Biochemist: The target is a Deferribacter protein containing a signal transduction histidine kinase dimerisation/phosphoacceptor domain.

Target sequence: MNDIELIKKINNFFLHNIRTQLAIIVSGTELLDFEQEFLDIKDSINFSSFLIDCYDAILGVLLDSFDGKYFNENFKVFSLGEKVKKLAEVFNNFKSNNVFIDVKIIEDGNAECNLIVVKNLLSIIIAEAIKYQENKLLIEIKKKSVFIHSDVKDIPEVLFDINKIMENYGVLLYKSKECLEVRIK

Starting minibinder: SKNARVAEFVYQFMPAVRPKELKTVERILEKAANGELTPETLEELIAELDPNDVKIKIFAFMARKLLN

Backbone model:
């Protein structure tokens, strides 16, 4: 796939999803004037704002790579299990999702990578996985891998197509047997 | 047209829809895109969606507003 085709797929996915979240925010804000139980609407608006930040961060990194730019801030050594647990806590505080993210650390490992890139990319992948869950999403940490237990059969191919860019940040996405694996190098 | 506005909104909202409800939302999009969506048909299709899902509440509110 040439760079022009990849840029089009990136823009289609990320910009469309940003606009989807904006549509939720605008429509939800209008609904607030008519809804007695508005706390779940407010929570959904806040979750959409969170996702926009995630999509925007990764889109920026991807587009900059085509200009020969590399985002080198926040390259750190960190406990993968600790950071994933903290991210799951952020998702679990958004009650409107109705999916509890359960993190189990089988064997923790230290990751050495760009924490901002990993956190935001992982958030996008979790957001896709949640759509396939009724009430619980299991995430397992094993060494330098994050296993997201979801049957995501229609995951956007662009999330794998960007591996050739994300490899430079030490983060790769794989799919196997009803599981998504985010592998930290 | 009202149908065109509904179609544009539904297309934009579709990435937020869970796979189990995607078929119904795609039918709303198809009917709106073809100019065939009526308030009566919209209500029949919305009734197939999960009324306890806050995103569905938001979707239904805006689709109704744009069609009516």
């Amino acid at each position: 796939m040439n760079d022009i085709e990849l840029i089009k797929k990136i823009n289609n996915f990320f910009l469309h999803n940003i606009r989807t979240q904006l549509a939720i925010i605008v429509s939800g804000t209008e609904l607030l004037d008519f809804e007695q139980e508005f706390l779940d609407i407010k929570d959904s608006i806040n979750f959409s704002s969170f996702l926009i930040d995630c999509y925007d961060a990764i889109l920026g990194v991807l587009l900059d790579s085509f200009d020969g730019k590399y985002f080198n801030e926040n390259f750190k050594v960190f406990s993968l299990g600790e950071k994933v647990k903290k991210l799951a806590e952020v998702f679990n505080n958004f009650k409107s999702n109705n999916v509890f993210i359960d993190v189990k650390i089988i064997e923790d490992g230290n990751a050495e990578c760009n924490l901002i890139v990993v956190k935001n990319l992982l958030s996008i992948i979790i957001a896709e996985a949640i759509k396939y869950q009724e009430n619980k999403l299991l995430i397992e940490i094993k060494k330098k891998s994050v296993f997201i237990h979801s049957d995501v059969k229609d995951i956007p191919e662009v999330l794998f197509d960007i591996n050739k860019i994300m490899e430079n940040y030490g983060v790769l996405l794989y799919k196997s047997k009803e599981c998504l694996e985010v592998r930290i190098k | 047209s009202k149908n065109a506005r509904v179609a544009e909104f539904v297309y934009q909202f579709m990435p937020a829809v869970r796979p189990k409800e995607l078929k119904t939302v795609e039918r709303i999009l198809e009917k709106a895109a073809n100019g065939e969506l009526t308030p009566e048909t919209l209500e029949e299709l919305i009734a197939e969606l999960d009324p306890n899902d806050v995103k569905i509440k938001i979707f239904a509110f805006m689709a109704r507003k744009l069609l009516n």

Structural biologist: All structures and binding outcomes here are computed predictions, not measurements.

Biochemist: What happens with R18A and M62I in the binder?

Structural biologist: Loop residue Arg18 grazes the target around Lys131, and Met62, in helix 4, rests on target Ser27. Predicted affinity falls sharply, so the starting design remains the template. No reliable pose emerges to show which mutation is responsible.

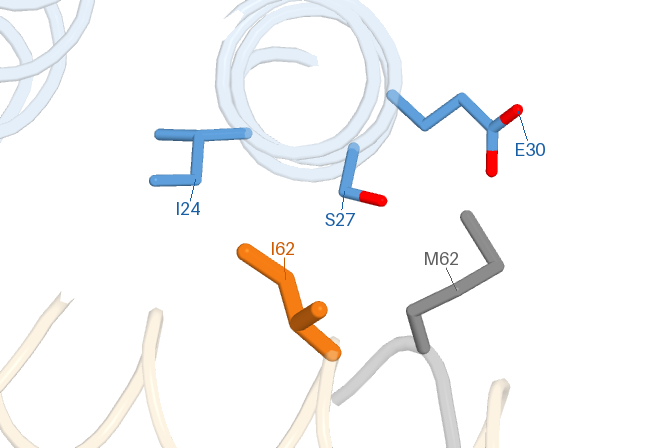
M62I beside target Ile24, Ser27 and Glu30, with the old side chain gray, the new one orange and target residues blue. Only one of the repeated predictions is pictured each time, with dashes for its possible hydrogen bonds; only those that persist from model to model count as bonds in the text.

Biochemist: What about K65R alone?

Structural biologist: Lys65, in helix 4, forms a salt bridge with target Glu30. Predicted binding is stronger, and this variant becomes the template. Arginine makes the same bridge; its broad charged group may meet the carboxylate more easily.

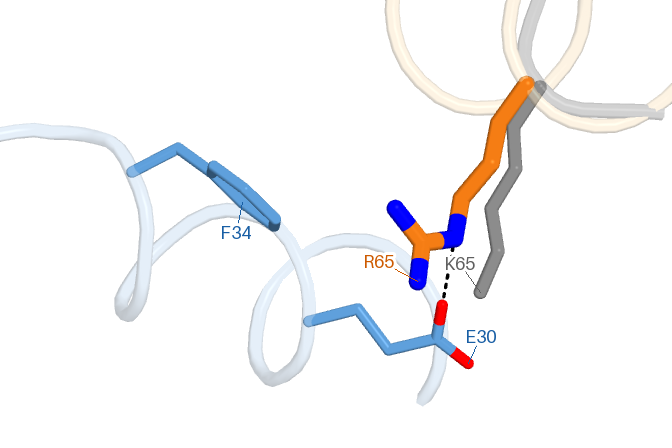
K65R with target Glu30 and Phe34.

Biochemist: And A16G with K55A?

Structural biologist: Ala16, in helix 1, brushes target Thr20 and Ile24, while Lys55, in helix 4, brushes Ile24, Ser44 and Asn97. This is a much poorer predicted binder, so both are dropped. Its placement is uncertain, though glycine could loosen the helix and both mutations remove material near the interface.

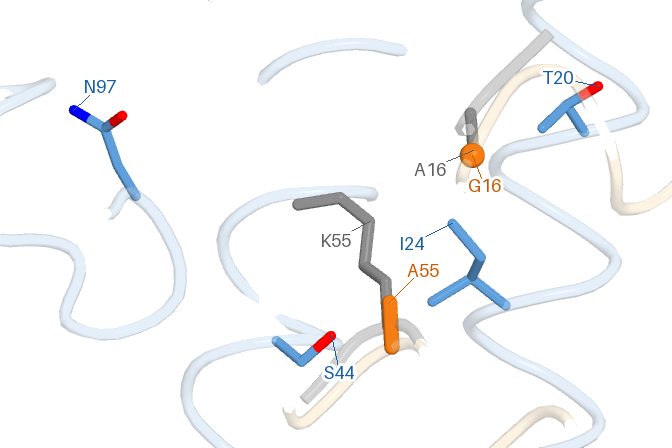
A16G and K55A with target Thr20, Ile24, Ser44 and Asn97.

Biochemist: How do F13S, A16W and V54L fare together?

Structural biologist: Phe13 lies against target Ile24, near Ala16's light contacts. Val54 nestles among target Asp40, Ile41, Ser44 and Ser96. Predicted binding is far weaker, and the template stands. Without a dependable pose, lost aromatic packing and crowding by larger side chains are only possibilities.

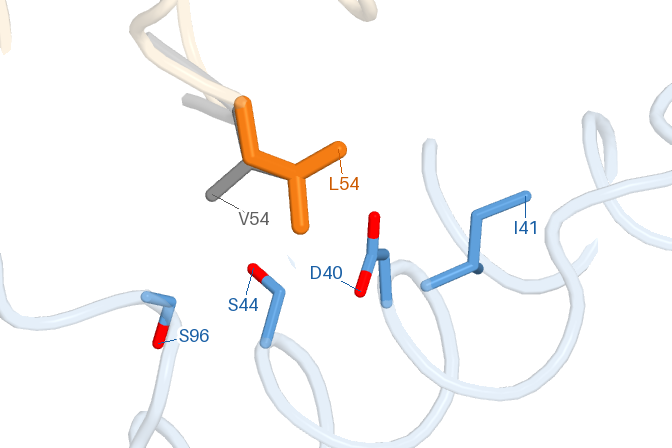
V54L with target Asp40, Ile41, Ser44 and Ser96.

Biochemist: What do K57R and M62R do?

Structural biologist: In helix 4, Lys57 pairs with target Asp40, and Met62 still rests on Ser27. Predicted affinity rises, and both join the template. Arg57 bridges target Glu35 as well as Asp40, while Arg62 keeps the Ser27 contact and pairs with Glu30. Long, positive side chains seem to suit this acidic stretch, although the credit can't be divided.

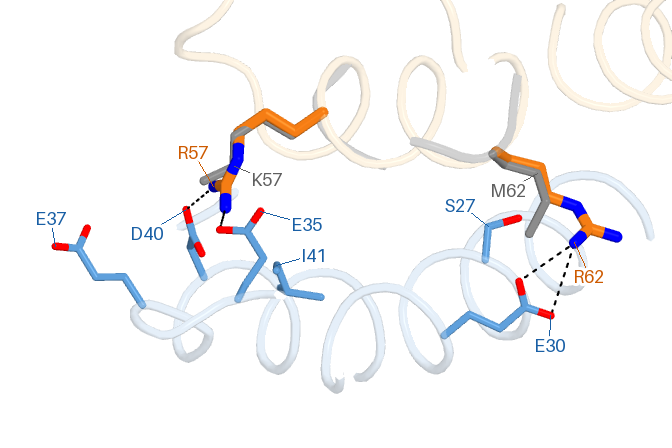
K57R and M62R with target Ser27, Glu30, Glu35 and Asp40.

Biochemist: Suppose we take A33E and F61H?

Structural biologist: Ala33, in helix 2, has no lasting target contact. Phe61, in helix 4, sits against target Glu30, Leu31 and Phe34. The pair is predicted to be harmful and isn't kept. Glu33 makes no steady contact, and His61 has the same neighbors as before, but binder Arg18 loses a hydrogen bond to the target's Lys131 backbone. A smaller, more polar ring may suit Leu31 and Phe34 less well, though Glu33 could act indirectly.

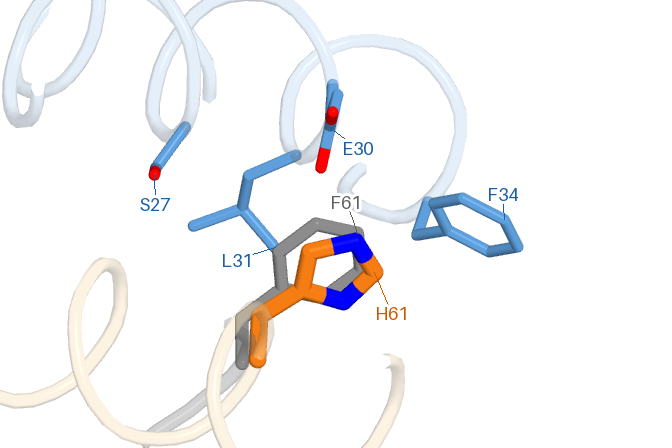
F61H with target Glu30, Leu31 and Phe34.

Biochemist: And Y11H by itself?

Structural biologist: Tyr11, in helix 1, leans on target His16 and hydrogen-bonds to it through the binder backbone. The mutation is predicted to be harmless but brings no gain, so tyrosine stays. His11 only skims His16, suggesting that this contact contributes little.

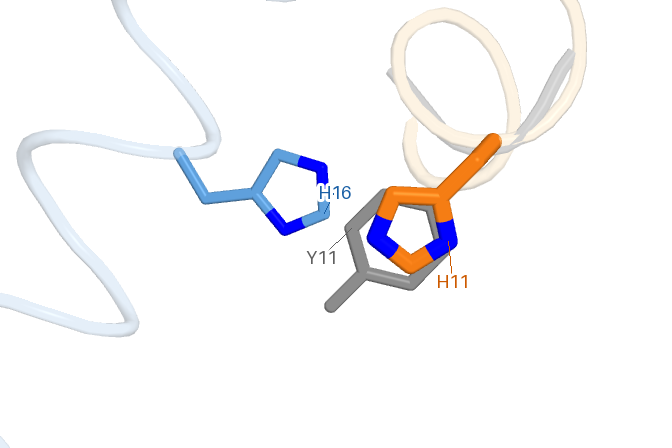
Y11H with target His16.

Biochemist: What comes of Q12L, R18K and L22R?

Structural biologist: Gln12, in helix 1, hydrogen-bonds to the target's His16 backbone and touches Arg19, while its own backbone bonds to Thr20. Arg18 now bonds to the backbone of target Lys131 and Gln133 and pairs with Glu134. Leu22, in helix 2, has no steady partner.

The result is a better predicted binder, and all three carry forward. Leu12 gives up the His16 bond but keeps the other contacts and adds packing on target Ala23. Lys18 merely grazes Lys131, whereas Arg22 forms a salt bridge with target Asp154. Binder Lys55 also settles against Ile24 and bonds to Asn97. Together, the new packing and polar contacts apparently outweigh the losses.

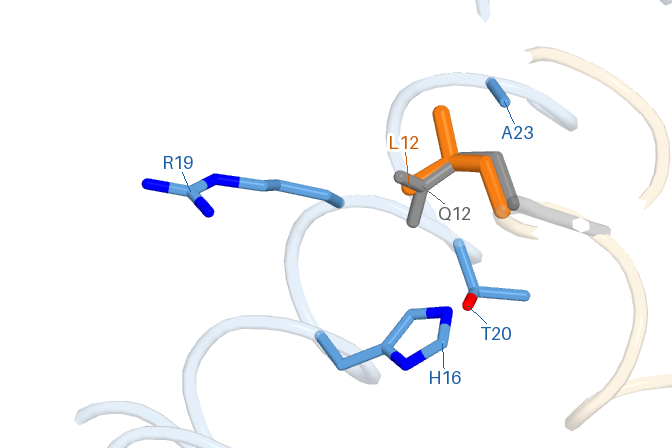
Q12L with target His16, Arg19, Thr20 and Ala23.

Biochemist: What about the reversions L12Q and R57K?

Structural biologist: Leu12 covers target Arg19 and Ala23, and Arg57 spans Glu35 and Asp40. Predicted affinity falls steeply, so the template keeps both. Gln12 regains its His16 bond but leaves Ala23, and Lys57 reaches only Asp40. The Ala23 packing, the Glu35 bridge or both probably matter.

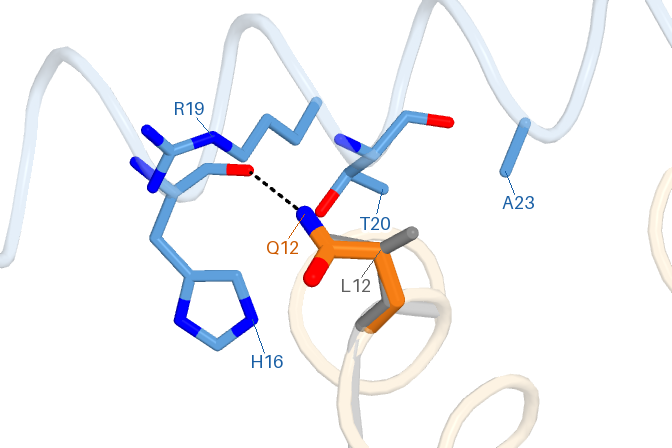
L12Q with target His16, Arg19, Thr20 and Ala23.

Biochemist: How does the combination Y11N, R22M and K55H do?

Structural biologist: Tyr11 leans on target His16, Arg22 pairs with Asp154, and Lys55 contacts Ile24 and Asn97. Predicted binding is weaker, and none is adopted. Asn11 retains only the backbone bond, Met22 has no steady contact, and His55 stays on Ile24 but bonds to target Ser44 instead of Asn97. Since position 11 tolerates histidine, the lost Asp154 bridge or Asn97 bond seems the likelier cause.

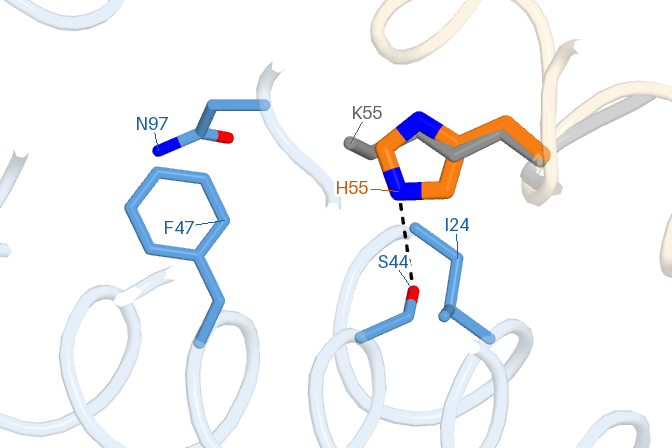
K55H with target Ile24, Ser44 and Asn97.

Biochemist: And F61Y with R65K?

Structural biologist: Phe61 sits on target Glu30, Leu31 and Phe34, while Arg65 by now only brushes Glu30 and Phe34. This variant is a poorer predicted binder and is set aside. Tyr61 keeps the packing and adds a hydrogen bond to Glu30, and Lys65 restores a salt bridge there. Target Ile24 gains contact with binder Ile58 but loses Lys55. These contacts don't readily explain the decline.

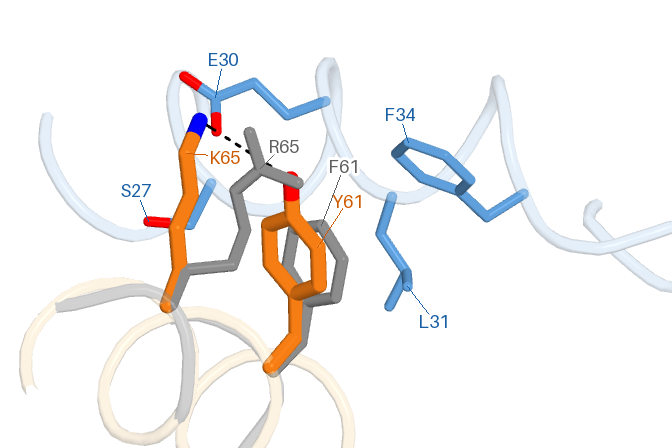
F61Y and R65K with target Glu30, Leu31 and Phe34.

Biochemist: What follows from A16S and R57P?

Structural biologist: Ala16 lightly touches target Thr20 and Ile24, and Arg57 bridges Glu35 and Asp40. The pair is predicted to be very harmful, leaving the template unchanged. Ser16 sits much like alanine, but Pro57 loses its salt bridges and just grazes target Leu31. Binder Val54 also leaves Ser44, and Lys55 leaves Ile24 and Asn97. Proline plausibly distorts helix 4 as well as removing the charge, though serine could contribute.

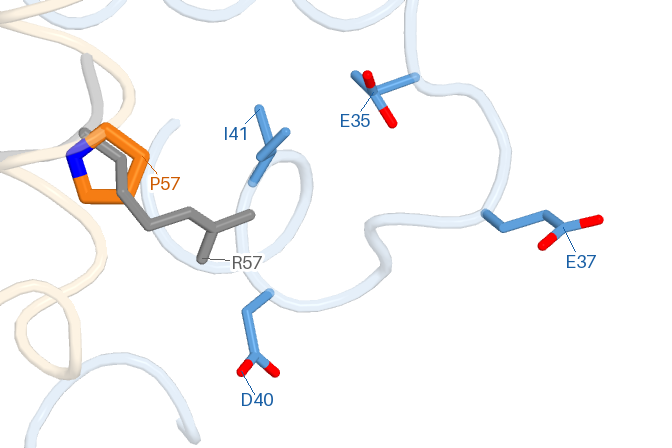
R57P with target Glu35, Glu37, Asp40 and Ile41.

Biochemist: What does P15Y do alone?

Structural biologist: Pro15, in helix 1, tucks against target His16 and Thr20, with a backbone hydrogen bond to Lys131. Predicted affinity falls a long way, so proline stays. Tyr15 keeps the bond but loses the packing. Elsewhere, binder Tyr11, Arg22 and Lys55 lose their bonds to His16, Asp154 and Asn97, respectively. The bulky ring probably cannot fit proline's niche and shifts the binder.

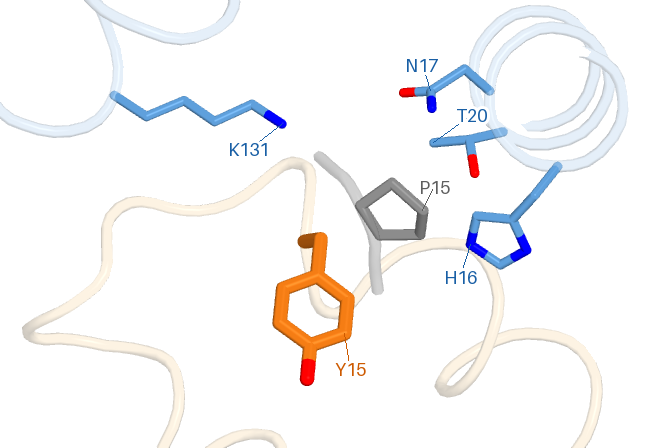
P15Y with target His16, Asn17, Thr20 and Lys131.

Biochemist: How about F13H, F61W and R62H?

Structural biologist: Phe13 meets target Ile24, Phe61 meets Glu30, Leu31 and Phe34, and Arg62 lies on Ser27 while pairing with Glu30. Predicted binding is much weaker, and all three are discarded. His13 and Trp61 keep the same partners, while His62 stays on Ser27 and hydrogen-bonds to it but loses the salt bridge. That loss may combine with a poorer fit of the replacement rings.

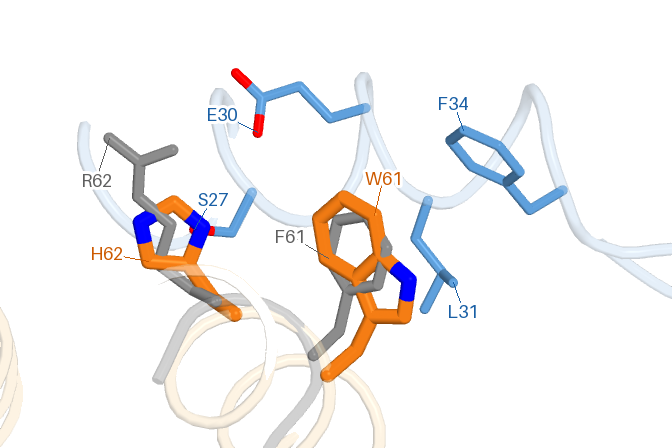
F61W and R62H with target Ser27, Glu30, Leu31 and Phe34.

Biochemist: And Y11D, P15D and P19R?

Structural biologist: Tyr11 and Pro15 both contact target His16, with Pro15 also meeting Thr20 and Lys131. Pro19, in helix 2, rests on target Lys131 and Tyr132. This is a far poorer predicted binder, so the template holds. Asp11 hardly reaches His16, Asp15 trades packing there for a hydrogen bond, and Arg19 stays on Tyr132 but swaps Lys131 packing for a backbone bond. Binder Val54 gains contact with Ser96, while Lys55 loses Ile24 and Asn97. The new hydrogen bonds seemingly cannot replace the prolines' snug fit.

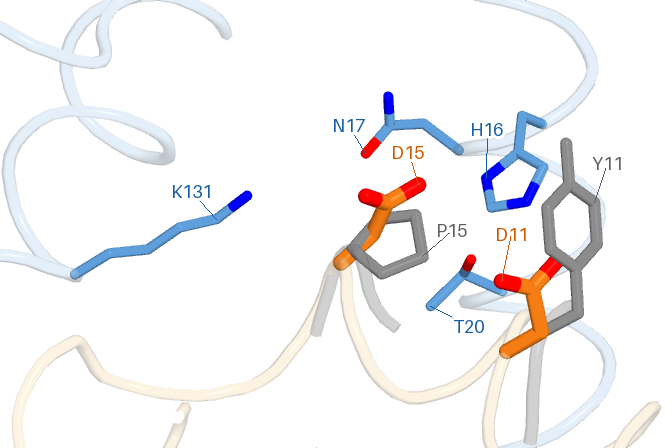
P15D and Y11D with target His16, Asn17, Thr20 and Lys131.

Biochemist: Which design comes out best overall?

Structural biologist: The template carrying Q12L, R18K, L22R, K57R, M62R and K65R. Its predicted binding is far stronger than the starting design's, and its interface is modelled with confidence.

Final sequence: SKNARVAEFVYLFMPAVKPKERKTVERILEKAANGELTPETLEELIAELDPNDVKIRIFAFRARRLLN

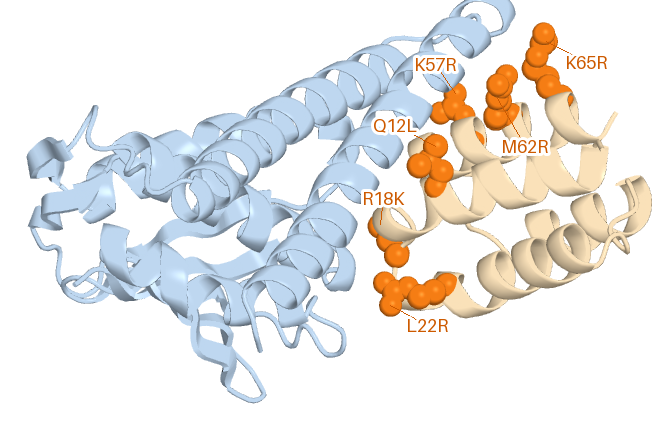
The final complex, with the target pale blue, the binder pale orange and side chains that differ from the start as orange spheres.

Biochemist: So what does this target want from a binder?

Structural biologist: The predictions favor close nonpolar packing flanked by positive charges. In helix 1, that means Leu12 on target Arg19 and Ala23, Phe13 on Ile24, and compact Pro15 against His16 and Thr20; position 11 seems more forgiving. Helix 2 supplies Pro19 on target Lys131 and Tyr132, Lys20 for Glu134 and Arg22 for Asp154.

In helix 4, binder Val54 and Ile58 pack around target Ile41 and Ser27, respectively, Phe61 covers Leu31 and Phe34, and Lys55 reaches Ile24 and Asn97. Arginines at 57, 62 and 65 suit the target's acidic Glu30, Glu35 and Asp40.

The clearest thing to avoid is a bulky ring at 15. Evidence from combined mutations also argues against proline at 57, replacing Phe13, Ala16 or Phe61, removing those positive charges, and trading close packing for extra hydrogen bonds.